Designing a minibinder for the strands of a bacterial lipoprotein

The surface this binder covers belongs to a bacterial lipoprotein and consists mostly of beta strands, with a few loops and helical stretches. It mixes aromatic side chains with both positive and negative charges. The binder is a largely helical protein of 88 residues that begins with an acidic loop.

Target sequence: MFRFIIAVLGSFMLMQSAFAEAPRPEIAQYVKGYTGGEGVQVWTLRIGPKEDNESLVQVVNVDNAMDKKIIRCKMQPASGGATSYKTEIDGKSWELLRVKDGSGELYLPGESSSTWVAYDRSLSQEGNAEHFLTDYLAQEGK

Starting binder: QEAEDEDASPEEVERKAYRAMREFLAELRETNSELAGIADELTALANEWDGQGIDFQDFLREMRKSPLGRRAHDAFKQYRIREIRGLQ

Co-folded model of the target and the binder:
């Protein structure tokens, strides 16, 4: 089996090198969209297997350097039954988003206060999980 | 405690949002007799809108514009209740 795989992969690697993209990670079926004040939107999508506890987070319509960037975050339990979405900024752990039961708090770097957001079903239904992943992979040069 | 389910359907997320609101209002009613009336009014409205299939975000938006929502905001601010930011 291993030798057969090597021979087949050799042929596919030549073909894939010409036309193939990197393998796509597994994702959730649904994106989640949240809205806050002044048109702020937050989007989340699980990336990778569920046991990896990772999600993509994108913030849009903010006056902040993070605007439109898709950030790969680690999901961790937080107080009160919430889930923290953490990333690394300047080599330090940063809680970008905290969510519980359809509500969230957005913590943008360089800002002294959080922004409250709520799940928006209509916004979420306009989203597309595969397009979101495609945008993330393009951002990362993949 | 239950972690956030990134795979939940839109309907499941909406159900949890309305349920969390009602559970909070029920607790408020039990623990603050001065707010019990407002909690009852908000619960009745949430039940009505949820029963009509109105999105939770639309419920919050219309509540903020309503006389009931303004009374709730003022009362919650007076008693330093922070868990209903969607009604501010």
């Amino acid at each position: 089996m291993f030798r057969f795989i090597i021979a087949v992969l050799g042929s596919f690697m030549l073909m894939q090198s010409a036309f193939a993209e990197a393998p796509r990670p597994e994702i959730a079926q649904y994106v989640k969209g949240y809205t806050g004040g002044e048109g702020v939107q937050v989007w989340t999508l699980r990336i990778g297997p569920k046991e990896d506890n990772e999600s993509l987070v994108q913030v849009v319509n903010v006056d902040n350097a993070m605007d439109k960037k898709i950030i790969r975050c680690k999901m961790q339990p937080a107080s009160g039954g919430a889930t923290s979405y953490k990333t690394e900024i300047d080599g330090k752990s940063w809680e970008l988003l905290r969510v519980k039961d359809g509500s969230g708090e957005l913590y943008l770097p360089g800002e002294s206060s959080s922004t409250w957001v709520a799940y928006d079903r209509s916004l979420s239904q306009e989203g597309n999980a595969e397009h979101f992943l495609t945008d993330y992979l393009a951002q990362e040069g993949k | 405690q239950e972690a956030e389910d990134e795979d939940a359907s839109p309907e499941e997320v909406e159900r949890k949002a309305y349920r969390a609101m009602r559970e909070f209002l029920a607790e408020l009613r039990e623990t603050n007799s001065e707010l019990a009336g407002i909690a009852d009014e908000l619960t009745a409205l949430a039940n009505e809108w949820d029963g009509q299939g109105i999105d939770f975000q639309d419920f919050l938006r219309e509540m903020r514009k309503s006389p009931l929502g303004r009374r709730a905001h003022d009362a919650f601010k007076q008693y330093r209740i922070r868990e209903i930011r969607g009604l501010q």

Each step makes one replacement in the binder and compares the result with the reference, the best design up to that point. Nothing here is measured: the structures are computed, and every gain or loss reflects a model's judgment of the interface.

1. S9F puts an aromatic ring at the end of the binder's opening loop, where Ser9 rests against the target's Tyr30. Predicted binding is essentially unchanged, and the starting design remains the reference. Phe9 meets the same tyrosine, so the larger side chain seems to find nothing more of use.

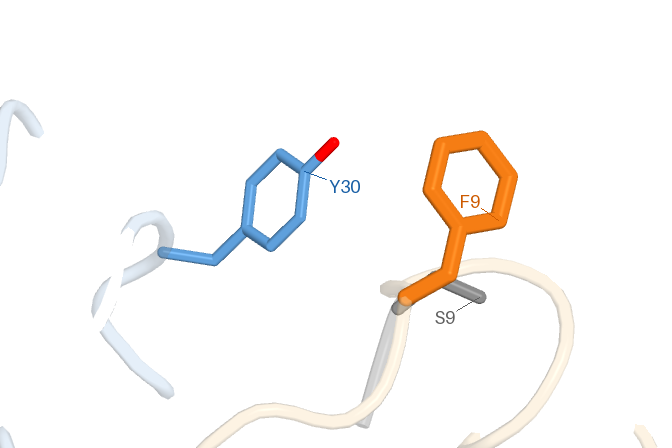
S9F beside the target's Tyr30, with the old side chain in gray, the new one in orange and target residues in blue. Dashes in these pictures mark polar contacts in a single prediction; only those that persist from model to model count as bonds in the text.

2. V13L adds one carbon to Val13, which sits in the binder's first helix and contacts the target's Tyr119. The result is a large predicted loss, and valine stays. The model cannot place this variant reliably on the target, leaving no new contacts to interpret. One plausible reading is that the space beside Tyr119 fits a compact valine but cannot take leucine's longer reach.

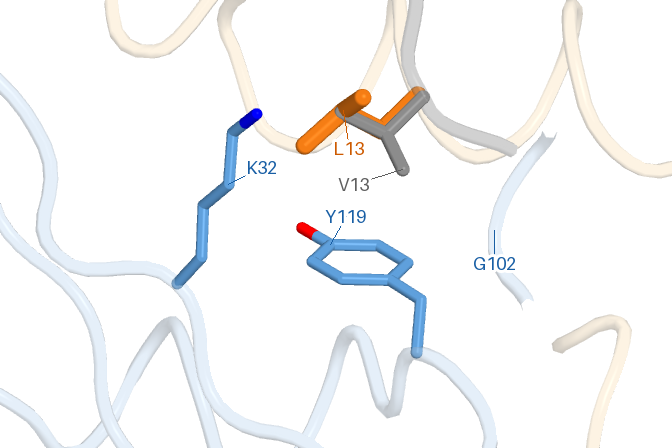
V13L with the target's Lys32, Gly102 and Tyr119.

3. E2D shortens Glu2, a residue of the opening loop that only grazes the target's Gly81. The prediction holds level, and the replacement is not kept. Asp2 brushes Gly81 and Thr83 on the target, probably too lightly for side chain length to matter.

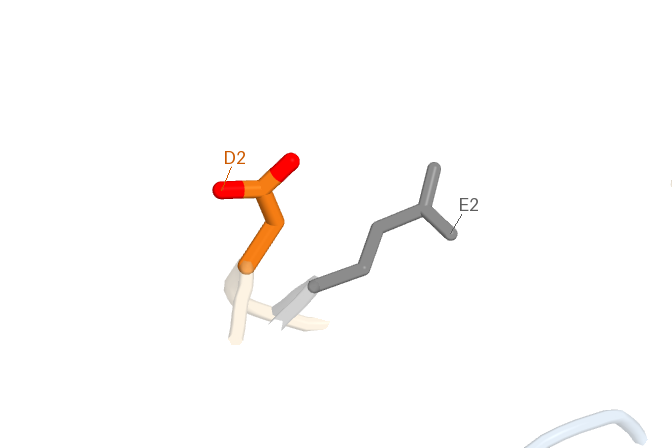
E2D, with no target residue near enough to show.

4. S9L places a branched hydrophobic side chain where Ser9 touches the target's Tyr30. Neither a gain nor a loss is predicted, so the reference stands. Leu9 keeps that contact. Elsewhere, the binder's Phe56 meets the target's Ala118 while hydrogen bonds to the target's Thr35 and Ser122 backbone drop away, with no evident net effect.

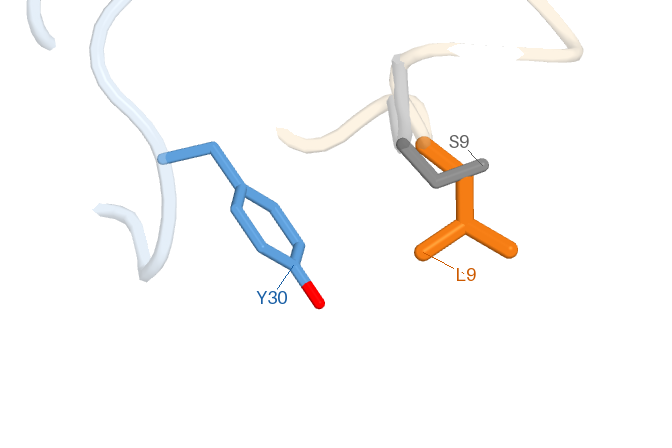
S9L next to the target's Tyr30.

5. E6N exchanges an acid in the opening loop for a shorter, neutral amide. Glu6 hydrogen bonds to the target's Thr44 and Tyr85 and nestles against its Arg46, Ser55 and Met75. A predicted loss follows, and glutamate is retained. Asn6 still reaches Met75 and bonds to Tyr85, but gives up Thr44, Arg46 and Ser55. Glutamate's length likely lets it span this site, and its charge may suit the nearby arginine.

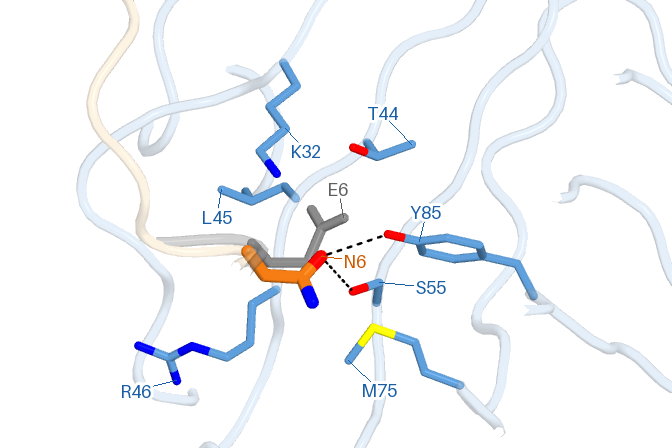
E6N among target residues including Thr44, Arg46, Ser55, Met75 and Tyr85.

6. Q1L changes the binder's first residue, a glutamine that lies against the target's Gly81 and hydrogen bonds to its backbone. Modelled binding is about the same, and the reference carries on. Leu1 has no lasting partner, which suggests that a bond at this presumably mobile chain end is worth little.

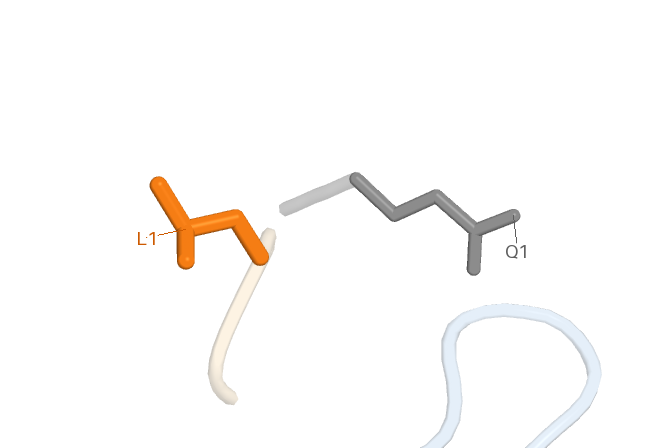
Q1L, with the old binder laid onto the new pose and no target residue close enough to draw.

7. R85E reverses a charge in the fourth helix, where Arg85 forms a salt bridge with the target's Glu105 and leans on its Trp116. The predicted effect is neutral, so arginine stays. Glu85 makes no persistent contact, implying that the interface can do without both interactions.

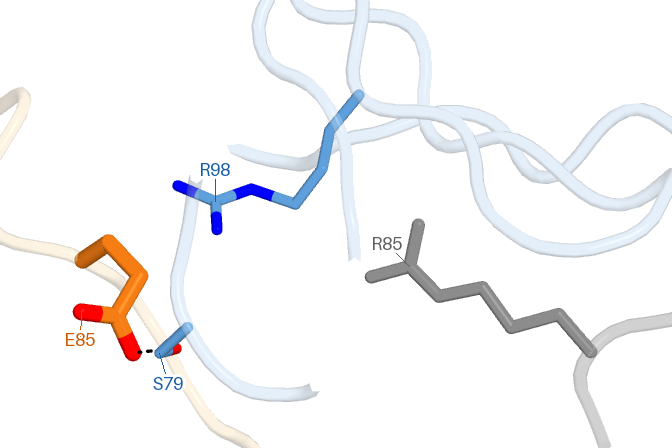
R85E near the target's Ser79 and Arg98, with the old binder superimposed on the new pose.

8. S9E brings a negative charge to the spot where Ser9 meets the target's Tyr30. This ties with the reference in predicted binding and is set aside. Glu9 also lies against the ring, amid a few contact changes elsewhere. With aromatic, aliphatic and acidic residues all matching serine, this contact appears indifferent to side chain chemistry.

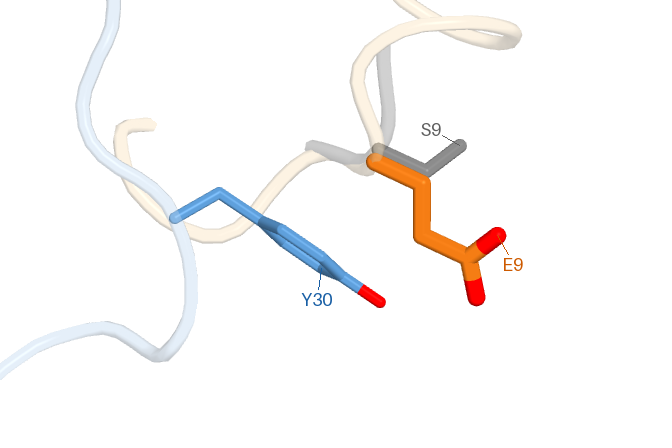
S9E alongside the target's Tyr30.

9. E14T puts a short, uncharged residue in the first helix, where Glu14 lies against the target's Tyr119 and Arg121. The computed outcome is no real change, and Glu14 remains. Thr14 hardly reaches either partner, so close contact from this position seems optional.

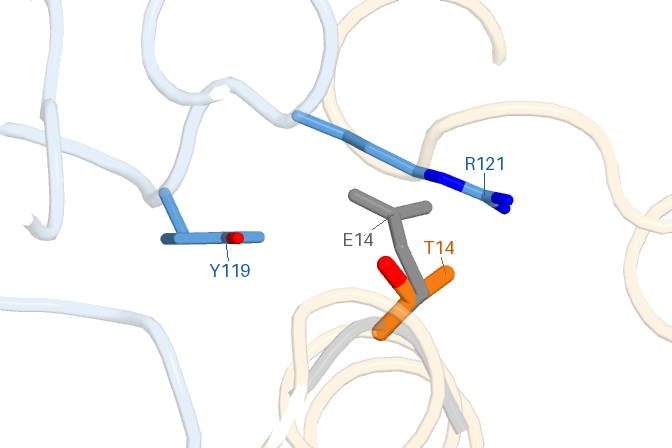
E14T with the target's Tyr119 and Arg121.

10. P10E replaces the proline at the start of the first helix, which contacts the target's Tyr30 and Arg121. The model predicts a loss, and proline is kept. Glu10 touches the target's Tyr119, forms a salt bridge with Arg121 and hydrogen bonds to Gln125. However, binder positions 9 and 10 both leave Tyr30, and the binder's Asp55 loses its bonds to the target's Ser122. The new polar contacts may come at the price of a shifted fit, though the cause is uncertain.

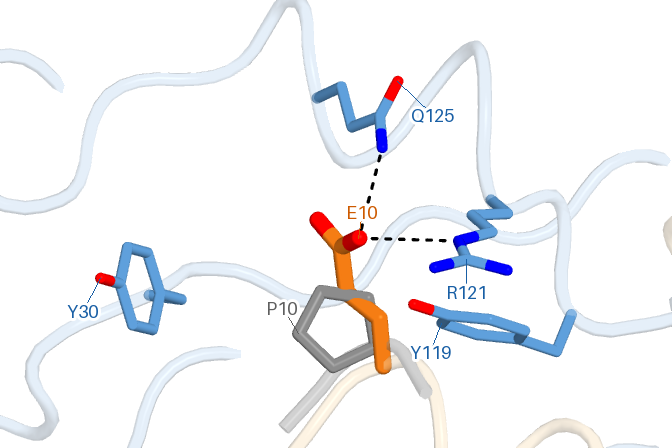
P10E amid the target's Tyr30, Tyr119, Arg121 and Gln125.

11. A17Q extends Ala17, a residue of the first helix that just skims the target's Asp101. This brings a predicted gain, and the variant becomes the reference. Gln17 fits against the target's Gly102 and Tyr119 and hydrogen bonds to the Tyr119 backbone, while the binder's Glu14 trades its Tyr119 contact for a salt bridge with the target's Arg121. Glutamine probably helps by crossing a gap that alanine cannot and offering its amide to an available backbone group.

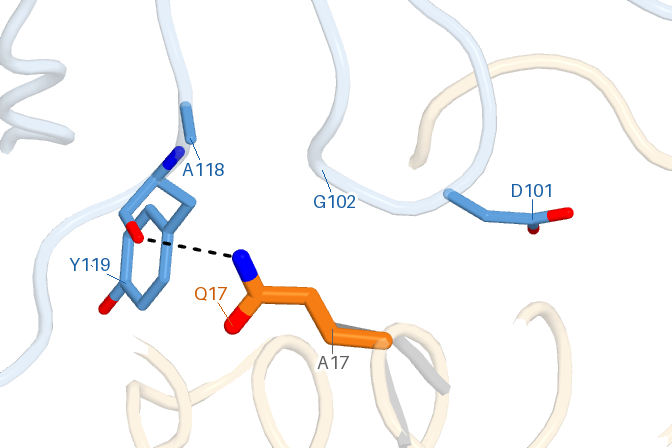
A17Q with the target's Asp101, Gly102, Ala118 and Tyr119.

12. S9P restricts the backbone just ahead of the first helix, at the serine touching the target's Tyr30. Predicted binding stays where it was, and the A17Q design is still the reference. Pro9 preserves the contact, and any added rigidity apparently offers no advantage.

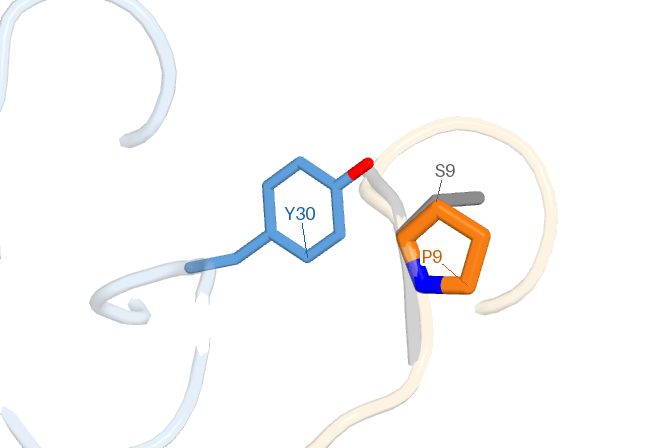
S9P beside the target's Tyr30.

13. R80M swaps a charged residue for a flexible, hydrophobic one in the fourth helix, where Arg80 has no consistent target partner. The predicted gain is large, making A17Q/R80M the reference. Met80 settles against the target's Ser103. The binder's Lys77 now meets the target's Trp116, its Glu83 pairs with the target's Lys100, and its Gln57 bonds to the target's Tyr119 backbone. A few contacts disappear, including that of the binder's Arg85 with Trp116. Removing a bulky charge that is costly to bury may let this helix sit better on the strands.

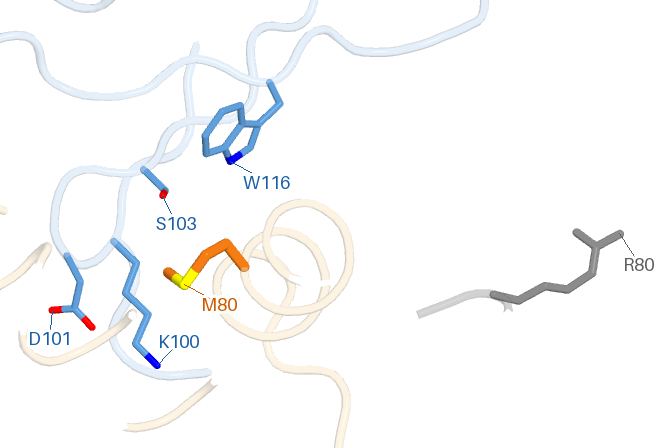
R80M with the target's Lys100, Asp101, Ser103 and Trp116, the old binder overlaid on the new pose.

14. Q57M removes an amide from the third helix. Gln57 hydrogen bonds to the target's Thr35 and to the backbone of its Ala118 and Tyr119, and also touches its Asp120. The prediction shows no clear difference, so glutamine stays. Met57 retains only the Asp120 contact. The lost bonds may be worth little more than those the same groups can make with water.

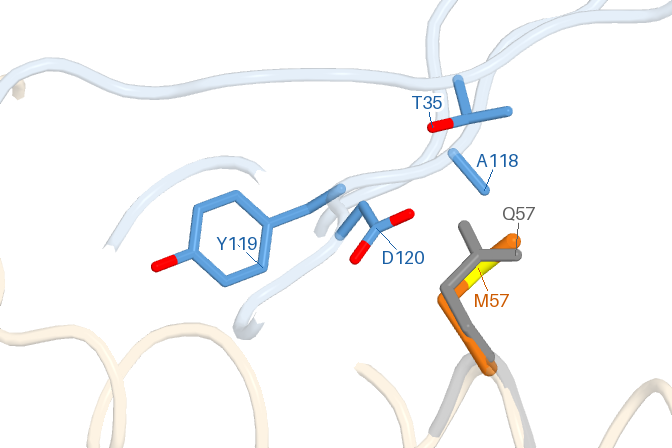
Q57M near the target's Thr35, Ala118, Tyr119 and Asp120.

15. R64Q neutralizes Arg64, a residue in the third helix with no stable target contact. Binding is predicted to be much the same, leaving the reference in place. Gln64 finds no partner either, which probably explains the indifference.

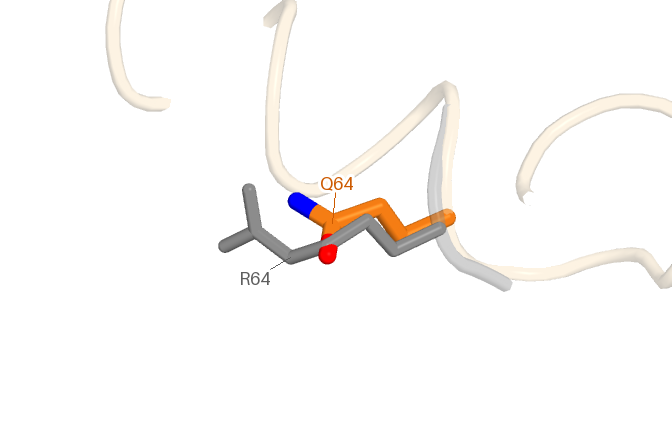
R64Q, with no target residue within drawing distance.

16. E30R turns a negative charge positive in the first helix, where Glu30 does not regularly touch the target. No gain or loss emerges from the model, and the replacement is dropped. Arg30 is similarly unengaged, seemingly too far away for its charge to count.

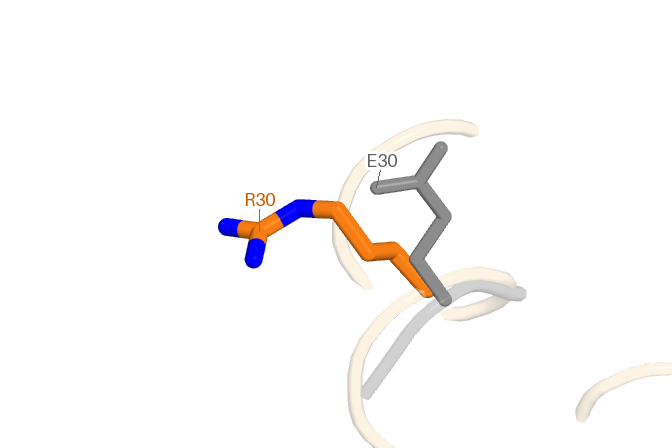
E30R, with no target residue close enough to appear.

17. P10E is now made on the A17Q/R80M reference, where Pro10 still contacts the target's Tyr30 and Arg121. This time the predicted outcome is a tie, and proline remains. Glu10 touches Arg121 and bonds to the target's Gln125, while the Tyr30 contacts again vanish. The interface may now be better able to absorb the disturbance, but the contacts do not clearly explain the difference from step 10.

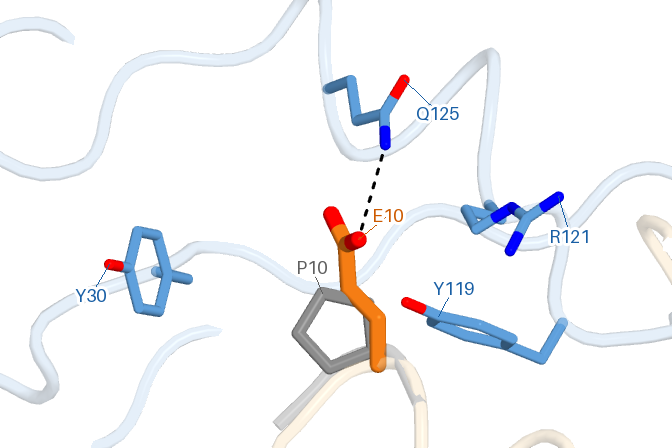
P10E with the target's Tyr30, Tyr119, Arg121 and Gln125.

18. E83N takes the charge off Glu83 in the fourth helix, the salt bridge partner of the target's Lys100. Computed binding holds steady, and the reference is unchanged. Asn83 makes only glancing contact with the target's Gly80 and Lys100. The salt bridge is therefore unlikely to be the main source of the predicted gain in step 13.

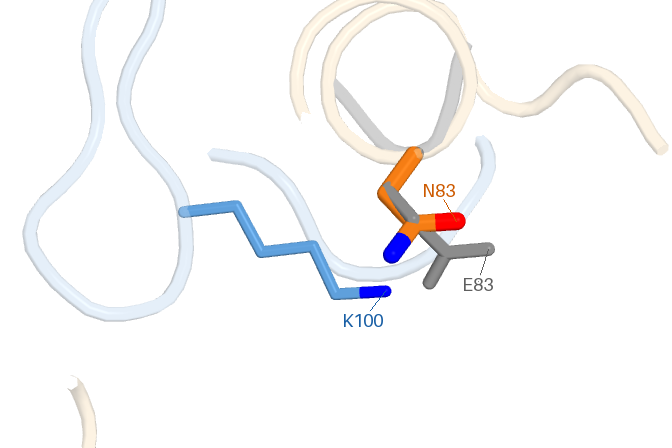
E83N beside the target's Lys100.

19. D55G removes the side chain of Asp55, in the loop before the third helix. This aspartate touches the target's Arg121 and hydrogen bonds to its Ser122, but also lies near its negatively charged Asp120. The two designs come out about even in the prediction, so Asp55 stays. Gly55 only brushes Arg121, and relief from charge repulsion may offset the missing bonds.

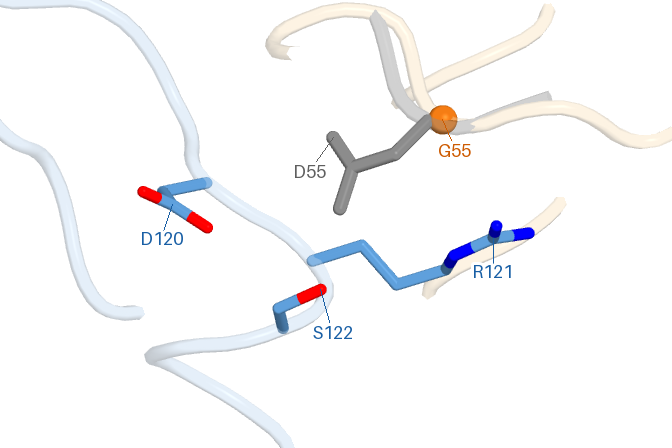
D55G with the target's Asp120, Arg121 and Ser122.

The best design overall is A17Q/R80M, with a confidently modelled interface and a large predicted gain over the start.

Final binder: QEAEDEDASPEEVERKQYRAMREFLAELRETNSELAGIADELTALANEWDGQGIDFQDFLREMRKSPLGRRAHDAFKQYMIREIRGLQ

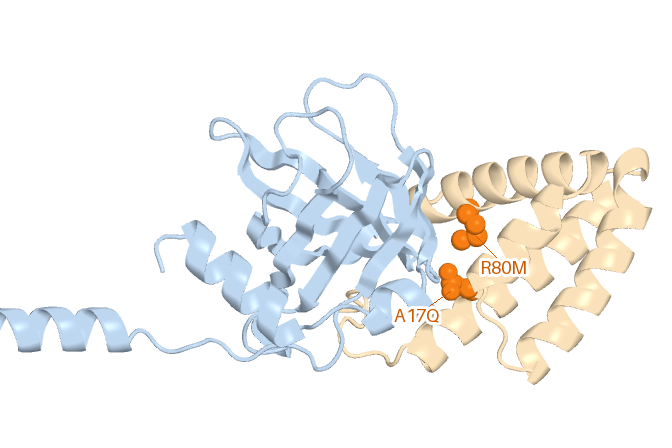
The whole final complex, with the target in pale blue, the binder in pale orange and the side chains changed by A17Q/R80M as orange spheres.

What does this target want from a binder? The predictions favor a long acidic side chain at binder position 6, reaching the target's Thr44, Arg46 and Tyr85. Around the target's Tyr119, they favor a compact valine at position 13 and a glutamine at 17 that can bond to the backbone. At position 80 they prefer uncharged methionine to arginine, with the fourth helix lying against the target's Ser103 and Trp116. Proline is the safer choice at 10, where glutamate at best breaks even.

The replacements to avoid are leucine at 13 and asparagine at 6. Position 9 accepts every residue tried, and the polar side chain contacts at 1, 55, 57, 83 and 85 can each be given up singly at no clear predicted cost. On this surface, the predictions appear to favor the right size and chemistry at a few positions over simply collecting hydrogen bonds and salt bridges.